The target was a DUF4833 domain-containing protein from Sphingobacterium.

Target sequence: MNKFILTLLIFVTTYYAQAQEGYPSPTDKENLLFYIQHNRGKNTFIYDLNKNGQNKLDEDDPVRVYRQLFDKSGELKPLTGIQKNFAYGIETRAIDDRTYELTIVSLPSQKFYLYLPPKGKPYVVTTVNGLKFKVNRIFIRQRDGTSGLTTKVDYILFYGTSKNKEVVEKLLID

Starting nanobody, numbered sequentially along its chain: QVQLVESGGGLVQAGGSLRLSCAASGSVFSKYTSGWYRQAPGKQRELVAAISRRGIIAYADSVKGRFTLSRDNAKNTVYLQMNSLKPEDTAVYYCNVKDLPDYWGQGTQVTVSS

Computed backbone of the complex, before any changes:
């Protein structure tokens, strides 16, 4: 009796500690395309389809970028001017009526393509290490002691799916 | 690959002016955030000025009003006009293009004497 109770308590404690170790995922966002997180930041940068109140896409600005602060009960904030113009802002170019090329201003060589299928959920595709896949999360490992416009990046992890399989592609930086 | 070549550094007396140039190997500055950083001996590299691909400019507080960043996309060149130079501006100045990884020039020495 006492040994069983002690074993159960140890198991529950271990389970509880592991459930609290991850980076929070943004959930319950209808129009989420992908998001960016950092090892050093409190911000999660959300990239949504930019739809008006009548659920119509803004064709001039199809992707909305803002931040969510999970350490502040999930508070939503706009990008700062520096974040928008130099870091996490997005520029779009229509390729056709269902396809946009997306460029994150700090990642100009990394191309993303937004697809708006006639049926089904919109998605974003990128290519990393020769693998083309639907991206849903980007994690940036920032070098300690760097910040702002002087930030150095050690590596980037791209999370997504390819052919119904989860993939993680690592891009090493210097 | 982006190659960046700085020029225009040198020795100047306090209160003087210098103009730094950074030439790129290709049509770079209309597509990338770029700018200037500096590093004095024993200090961390710091931002001096940056220009976004759409031409929005940010300056470090220590140089605002004295330094002017400009860009000539046709010549693939960015410039840093440095006026009212102080001994504290003495550093190696680096041209930078933001990507992953960033591209850096070799640096050009600026020395401001009293």
């Amino acid at each position: 009796m006492n040994k069983f109770i002690l074993t159960l308590l140890i198991f529950v404690t271990t389970y509880y500690a592991q459930a609290q170790e991850g980076y929070p995922s943004p959930t319950d966002k209808e129009n989420l395309l992908f998001y960016i997180q950092h090892n050093r930041g409190k911000n999660t940068f959300i990239y949504d389809l930019n739809k008006n109140g009548q659920n119509k896409l803004d064709e001039d600005d199809p992707v909305r970028v803002y931040r969510q602060l999970f350490d502040k009960s999930g508070e939503l904030k706009p990008l700062t001017g520096i974040q928008k113009n130099f870091a996490y802002g997005i520029e779009t170019r229509a390729i056709d009526d269902r396809t946009y090329e997306l460029t994150i201003v700090s990642l100009p060589s990394q191309k993303f393509y937004l697809y708006l299928p006639p049926k089904g959920k919109p998605y974003v595709v990128t290519t990393v290490n020769g693998l083309k896949f639907k991206v849903n999360r980007i994690f940036i490992r920032q070098r300690d002691g760097t910040s702002g416009l002087t930030t150095k990046v050690d590596y980037i992890l791209f999370y997504g799916t390819s052919k119904n399989k989860e993939v993680v592609e690592k891009l090493l930086i210097d | 690959q982006v190659q960046l070549v700085e020029s225009g550094g040198g020795l100047v007396q306090a209160g003087g002016s210098l103009r730094l140039s950074c030439a790129a190997s290709g049509s770079v500055f209309s597509k990338y955030t770029s700018g200037w950083y500096r590093q004095a001996p024993g200090k961390q590299r710091e931002l001096v000025a940056a220009i976004s691909r759409r031409g929005i400019i940010a300056y470090a507080d220590s140089v605002k009003g004295r330094f002017t960043l400009s860009r000539d996309n046709a010549k693939n060149t960015v410039y840093l006009q440095m006026n009212s130079l102080k001994p504290e501006d003495t550093a190696v100045y680096y041209c930078n293009v933001k990507d992953l990884p960033d591209y850096w020039g070799q640096g050009t020495q600026v020395t401001v004497s009293s």

Nothing was measured in the laboratory: every structure was predicted, and every outcome was judged by how the modelled interface scored.

## Trial 1: F29L/I56V/D99E

The combination F29L/I56V/D99E was predicted to impair binding. In the starting nanobody, Phe29 in CDR1 had no steady partner, Ile56 in CDR2 lay against target Asn85, and Asp99 in CDR3 met target Pro108 and hydrogen-bonded to Ser109. A longer glutamate may have spoiled that bonding geometry, but the variant could not be placed reliably and no replacement was isolated. The starting design remained the baseline.

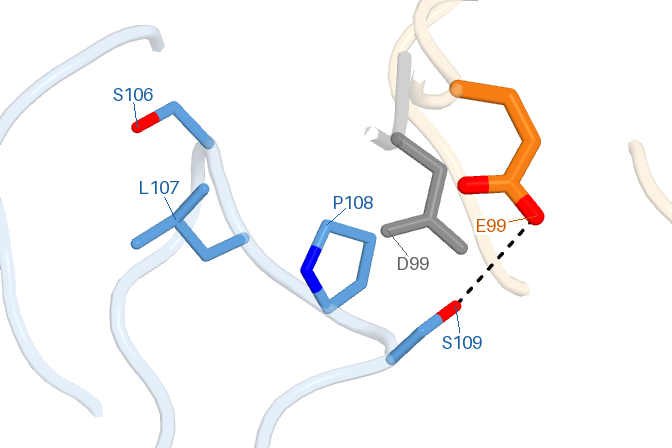
D99E beside target Ser106, Leu107, Pro108 and Ser109, with the old side chain gray, the new one orange and target residues blue. The close-ups each come from a single predicted structure, whose polar contacts are dashed; only those that persist from model to model count as bonds in the text.

## Trial 2: P101A

P101A was computed to be favorable and became the baseline. The CDR3 proline had rested on target Ile173, which alanine only grazed. Binder Tyr37 and Arg53 also lost their packing against target Leu149 and Glu91, respectively, so the contacts did not explain the gain.

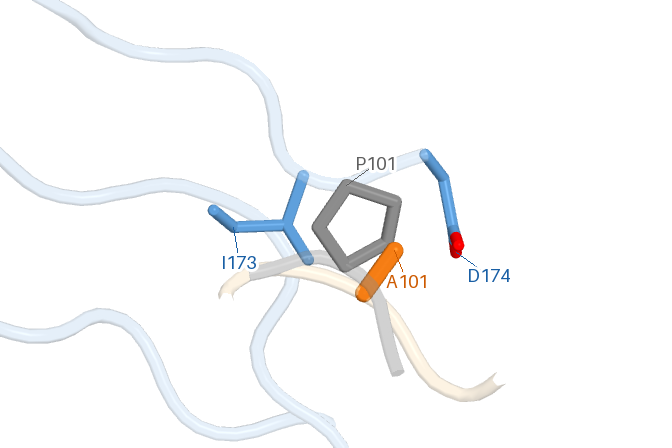
P101A near target Ile173 and Asp174.

## Trial 3: I51V

I51V left predicted binding essentially unchanged and was not kept. Either side chain at this CDR2 position only brushed target Phe86, which probably made the missing methyl group unimportant.

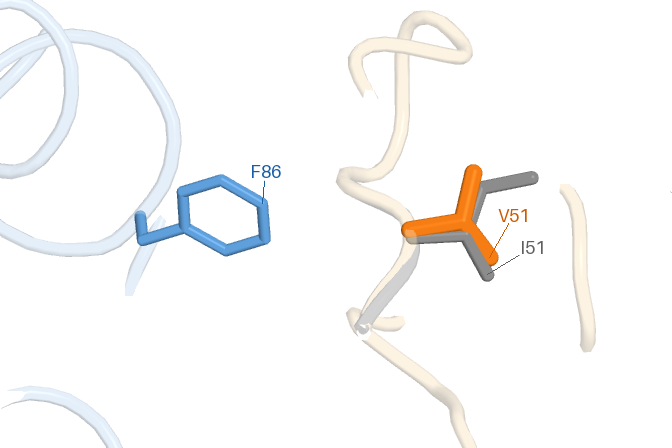
I51V beside target Phe86.

## Trial 4: T33W

T33W gave a far poorer predicted binder and was discarded. Thr33 in CDR1 had packed against Phe86 on a target helix, whereas the tryptophan variant had no dependable binding geometry. The bulky indole was probably too large for the available space.

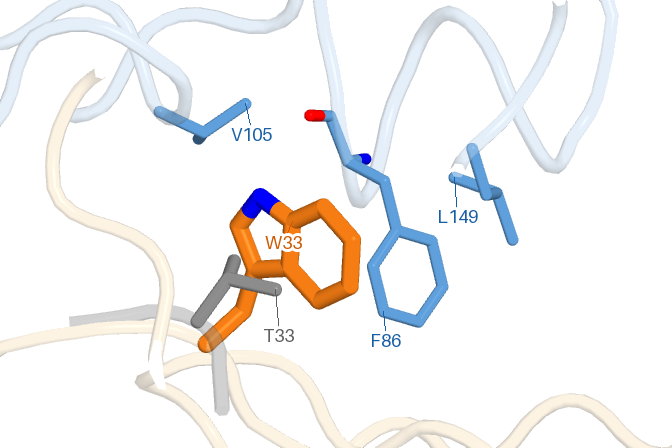
T33W with target Phe86, Val105 and Leu149.

## Trial 5: T33I

T33I was predicted to stabilize the complex greatly. Isoleucine retained the contact with target Phe86 and also reached Val105 and Ser106. It branches as threonine does, but carries an ethyl group in place of the hydroxyl, which plausibly suited this largely nonpolar patch without crowding it. Ile33 entered the baseline.

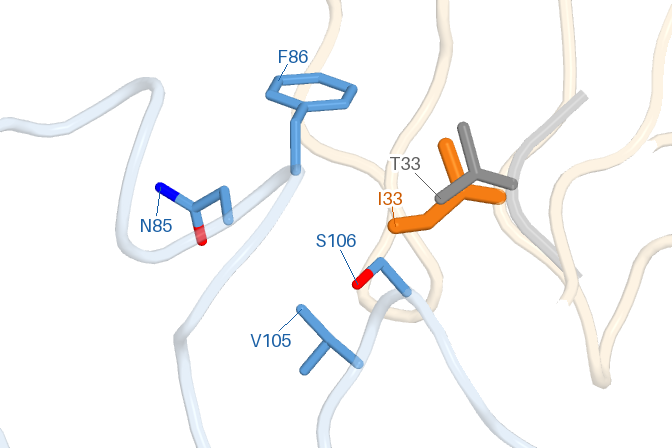
T33I with target Asn85, Phe86, Val105 and Ser106.

## Trial 6: F29L/A101P/D102S

F29L/A101P/D102S was superior by the score and became the baseline. Binder positions 29 and 102 had no steady target contact before or after, and the restored Pro101, like alanine, only skimmed target Ile173. Elsewhere in CDR3, Lys98 gained packing against target Ser106, and binder Leu100 against target Ile156 and Ile173. The loop may have settled better, although no single replacement could be credited.

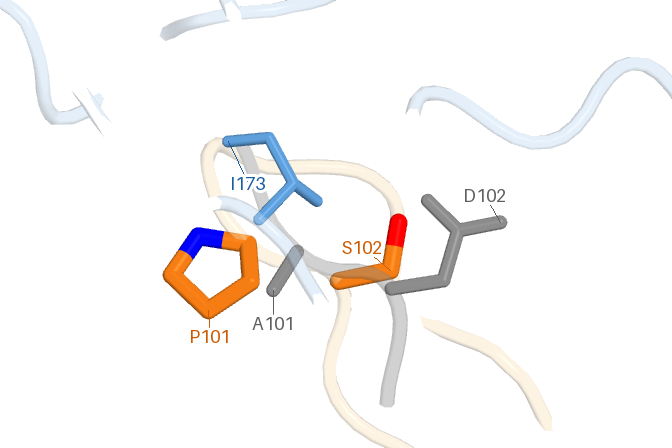
A101P and D102S near target Ile173.

## Trial 7: V28I

V28I was computed to be neutral. Neither valine nor isoleucine at this CDR1 position engaged the target consistently, so the added bulk presumably had nothing to pack against. The baseline kept Val28.

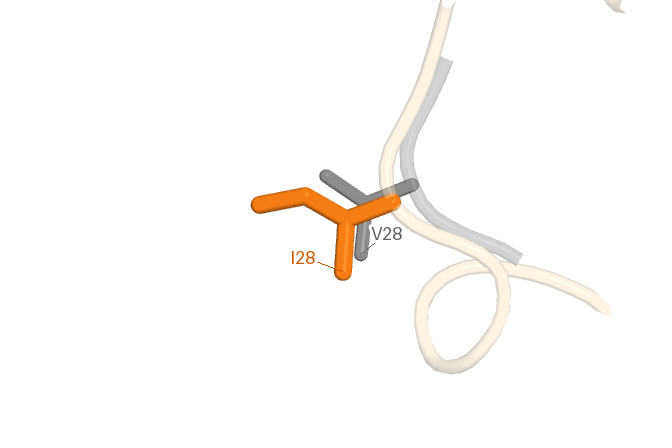
V28I, with no target residue close enough to be drawn.

## Trial 8: K31D/I56V/D99R

Together, K31D/I56V/D99R were predicted to impair binding severely and were rejected. Binder position 31 still only grazed target Pro108, and position 56 still lay against target Asn85. Arg99, however, lost the aspartate's packing on target Pro108 and Ser109 and its hydrogen bonds to Ser109, while binder Ile33 and Lys98 lost their packing on target Ser106. Exchanging a short hydrogen-bond acceptor for a long, positive donor was the likeliest cause, though it was not tested alone.

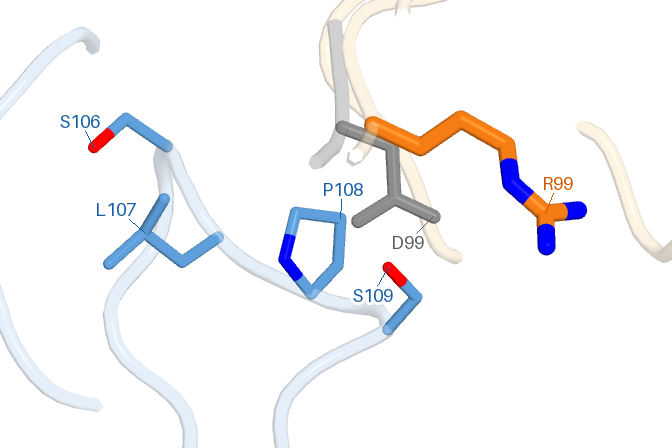
D99R beside target Ser106, Leu107, Pro108 and Ser109.

## Trial 9: R54K

R54K made no appreciable difference to the score and was not adopted. In the baseline, this CDR2 arginine made only marginal contact with target Glu91. Lysine did the same and preserved the positive charge.

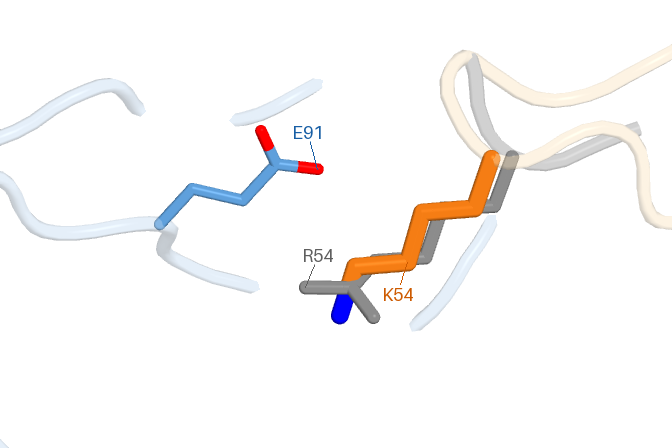
R54K near target Glu91.

## Trial 10: S52N

S52N was computed to be unfavorable. Ser52 in CDR2 had fitted against target Asn85 and Phe86. Asparagine kept the Phe86 contact and hydrogen-bonded to the Asn85 backbone, but binder Ile33 lost its packing on target Ser106, as did binder Arg53 on target Val105. The larger side chain may have displaced its neighbors at a cost the new bond could not repay. Serine stayed.

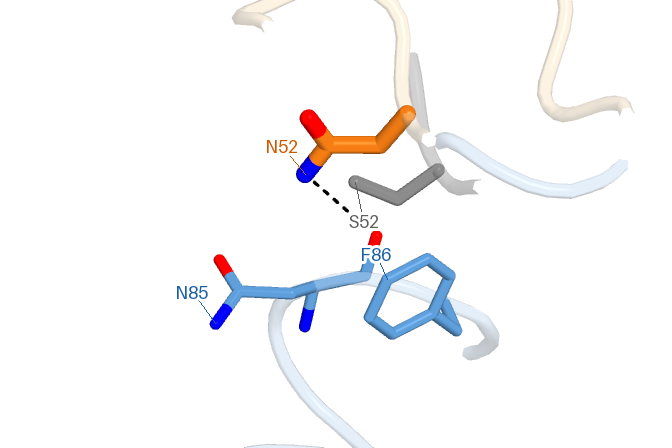
S52N with target Asn85 and Phe86.

## Trial 11: I56L

With I56L, predicted binding was about the same, and the baseline stood. Leucine lay against target Asn85 as isoleucine had, suggesting that this contact did not depend on where the side chain branched.

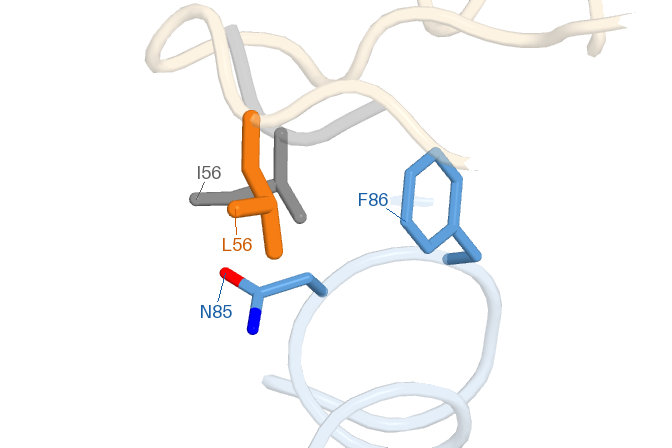
I56L beside target Asn85 and Phe86.

## Trial 12: I33E

I33E was predicted to destabilize the complex greatly and was discarded. Isoleucine had nestled against target Phe86, Val105 and Ser106, but the glutamate variant could not be docked with confidence. Burying a carboxylate against this patch would probably strip away its water without supplying an opposite charge.

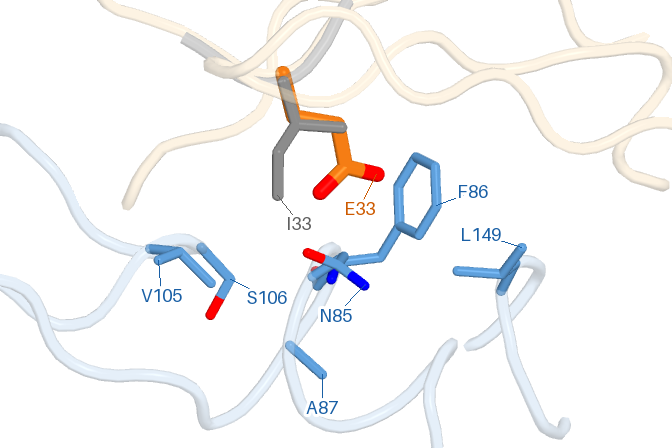
I33E among target Asn85, Phe86, Ala87, Val105, Ser106 and Leu149.

## Trial 13: I33T/L100F/P101L

I33T/L100F/P101L was far inferior by the score and was not kept. The predicted complex was too uncertain to reveal new contacts. Thr33 reversed an earlier large gain, and phenylalanine may have fitted poorly where binder Leu100 had met target Leu107, Ile156, Leu171 and Ile173. Neither effect could be separated from the loss of the binder's peripheral Pro101.

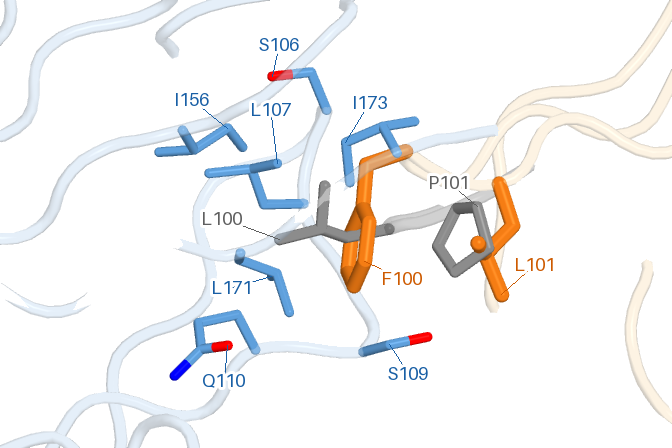
L100F and P101L with target residues including Leu107, Ile156, Leu171 and Ile173.

## Trial 14: L29F/A58L/S102D

The computed effect of L29F/A58L/S102D was negligible, and the baseline was retained. Binder positions 29 and 102 again lacked steady contacts. In CDR2, Leu58 kept alanine's contact with target Phe86 and extended to Ile82. Either that extra packing added little, or the accompanying reversions offset it.

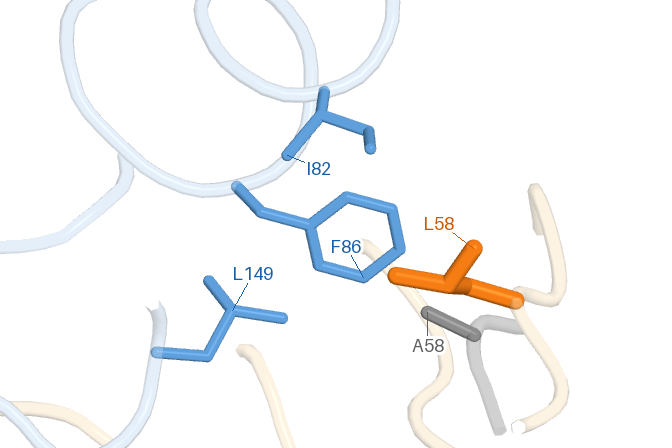
A58L with target Ile82, Phe86 and Leu149.

## Trial 15: A50G/R53N/L100Y

A50G/R53N/L100Y produced a much poorer predicted binder and was rejected. Lacking alanine's methyl group, Gly50 in CDR2 scarcely reached target Phe86. Binder Asn53 offered a hydrogen bond to target Glu91, where arginine had formed a salt bridge and packed against both Glu91 and Val105. Binder Tyr100 still occupied the nonpolar site, but exchanged target Leu171 for Ser106 and Val153. Any of these changes could have contributed.

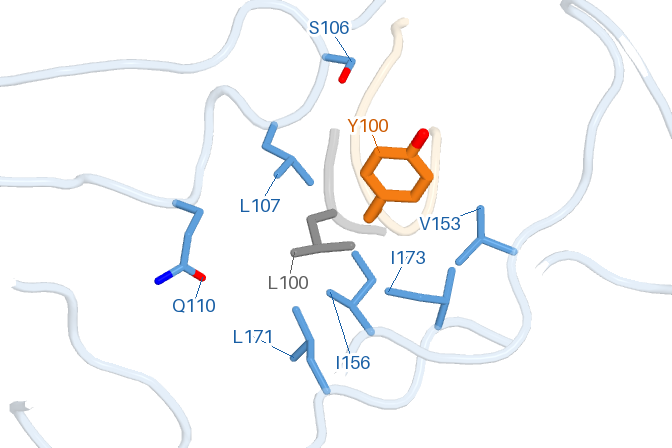
L100Y with target residues including Ser106, Leu107, Val153, Ile156, Leu171 and Ile173.

## The resulting design

The best design overall came from trial 6. It differed from the start by F29L/T33I/D102S and was a far better predicted binder, with a confidently modelled interface.

Final sequence: QVQLVESGGGLVQAGGSLRLSCAASGSVLSKYISGWYRQAPGKQRELVAAISRRGIIAYADSVKGRFTLSRDNAKNTVYLQMNSLKPEDTAVYYCNVKDLPSYWGQGTQVTVSS

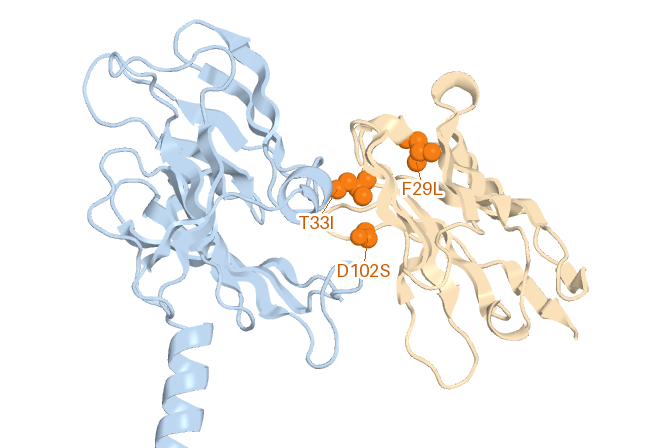
The whole final complex, with the target pale blue, the binder pale orange and the side chains that differ from the start as orange spheres.

The predictions most clearly favored a medium-sized aliphatic side chain at binder position 33, facing target Phe86, Val105 and Ser106. Isoleucine far surpassed threonine, while bulky tryptophan and charged glutamate were strongly disfavored. Nearby, binder position 52 did better with a small serine than with asparagine, and position 56 accepted isoleucine or leucine against target Asn85.

The favored design also kept Ala50 against target Phe86, a positive Arg53 paired with target Glu91, a short Asp99 hydrogen-bonded to target Ser109, and an aliphatic Leu100 among target Leu107, Ile156, Leu171 and Ile173. Binder Tyr32, Tyr37 and Leu47 added contacts around target Pro108, Leu149 and Thr150 but were never varied. On the weaker evidence of combined replacements, the predictions argued against glycine at binder position 50, loss of the charge at 53, longer side chains at 99 and aromatic rings at 100.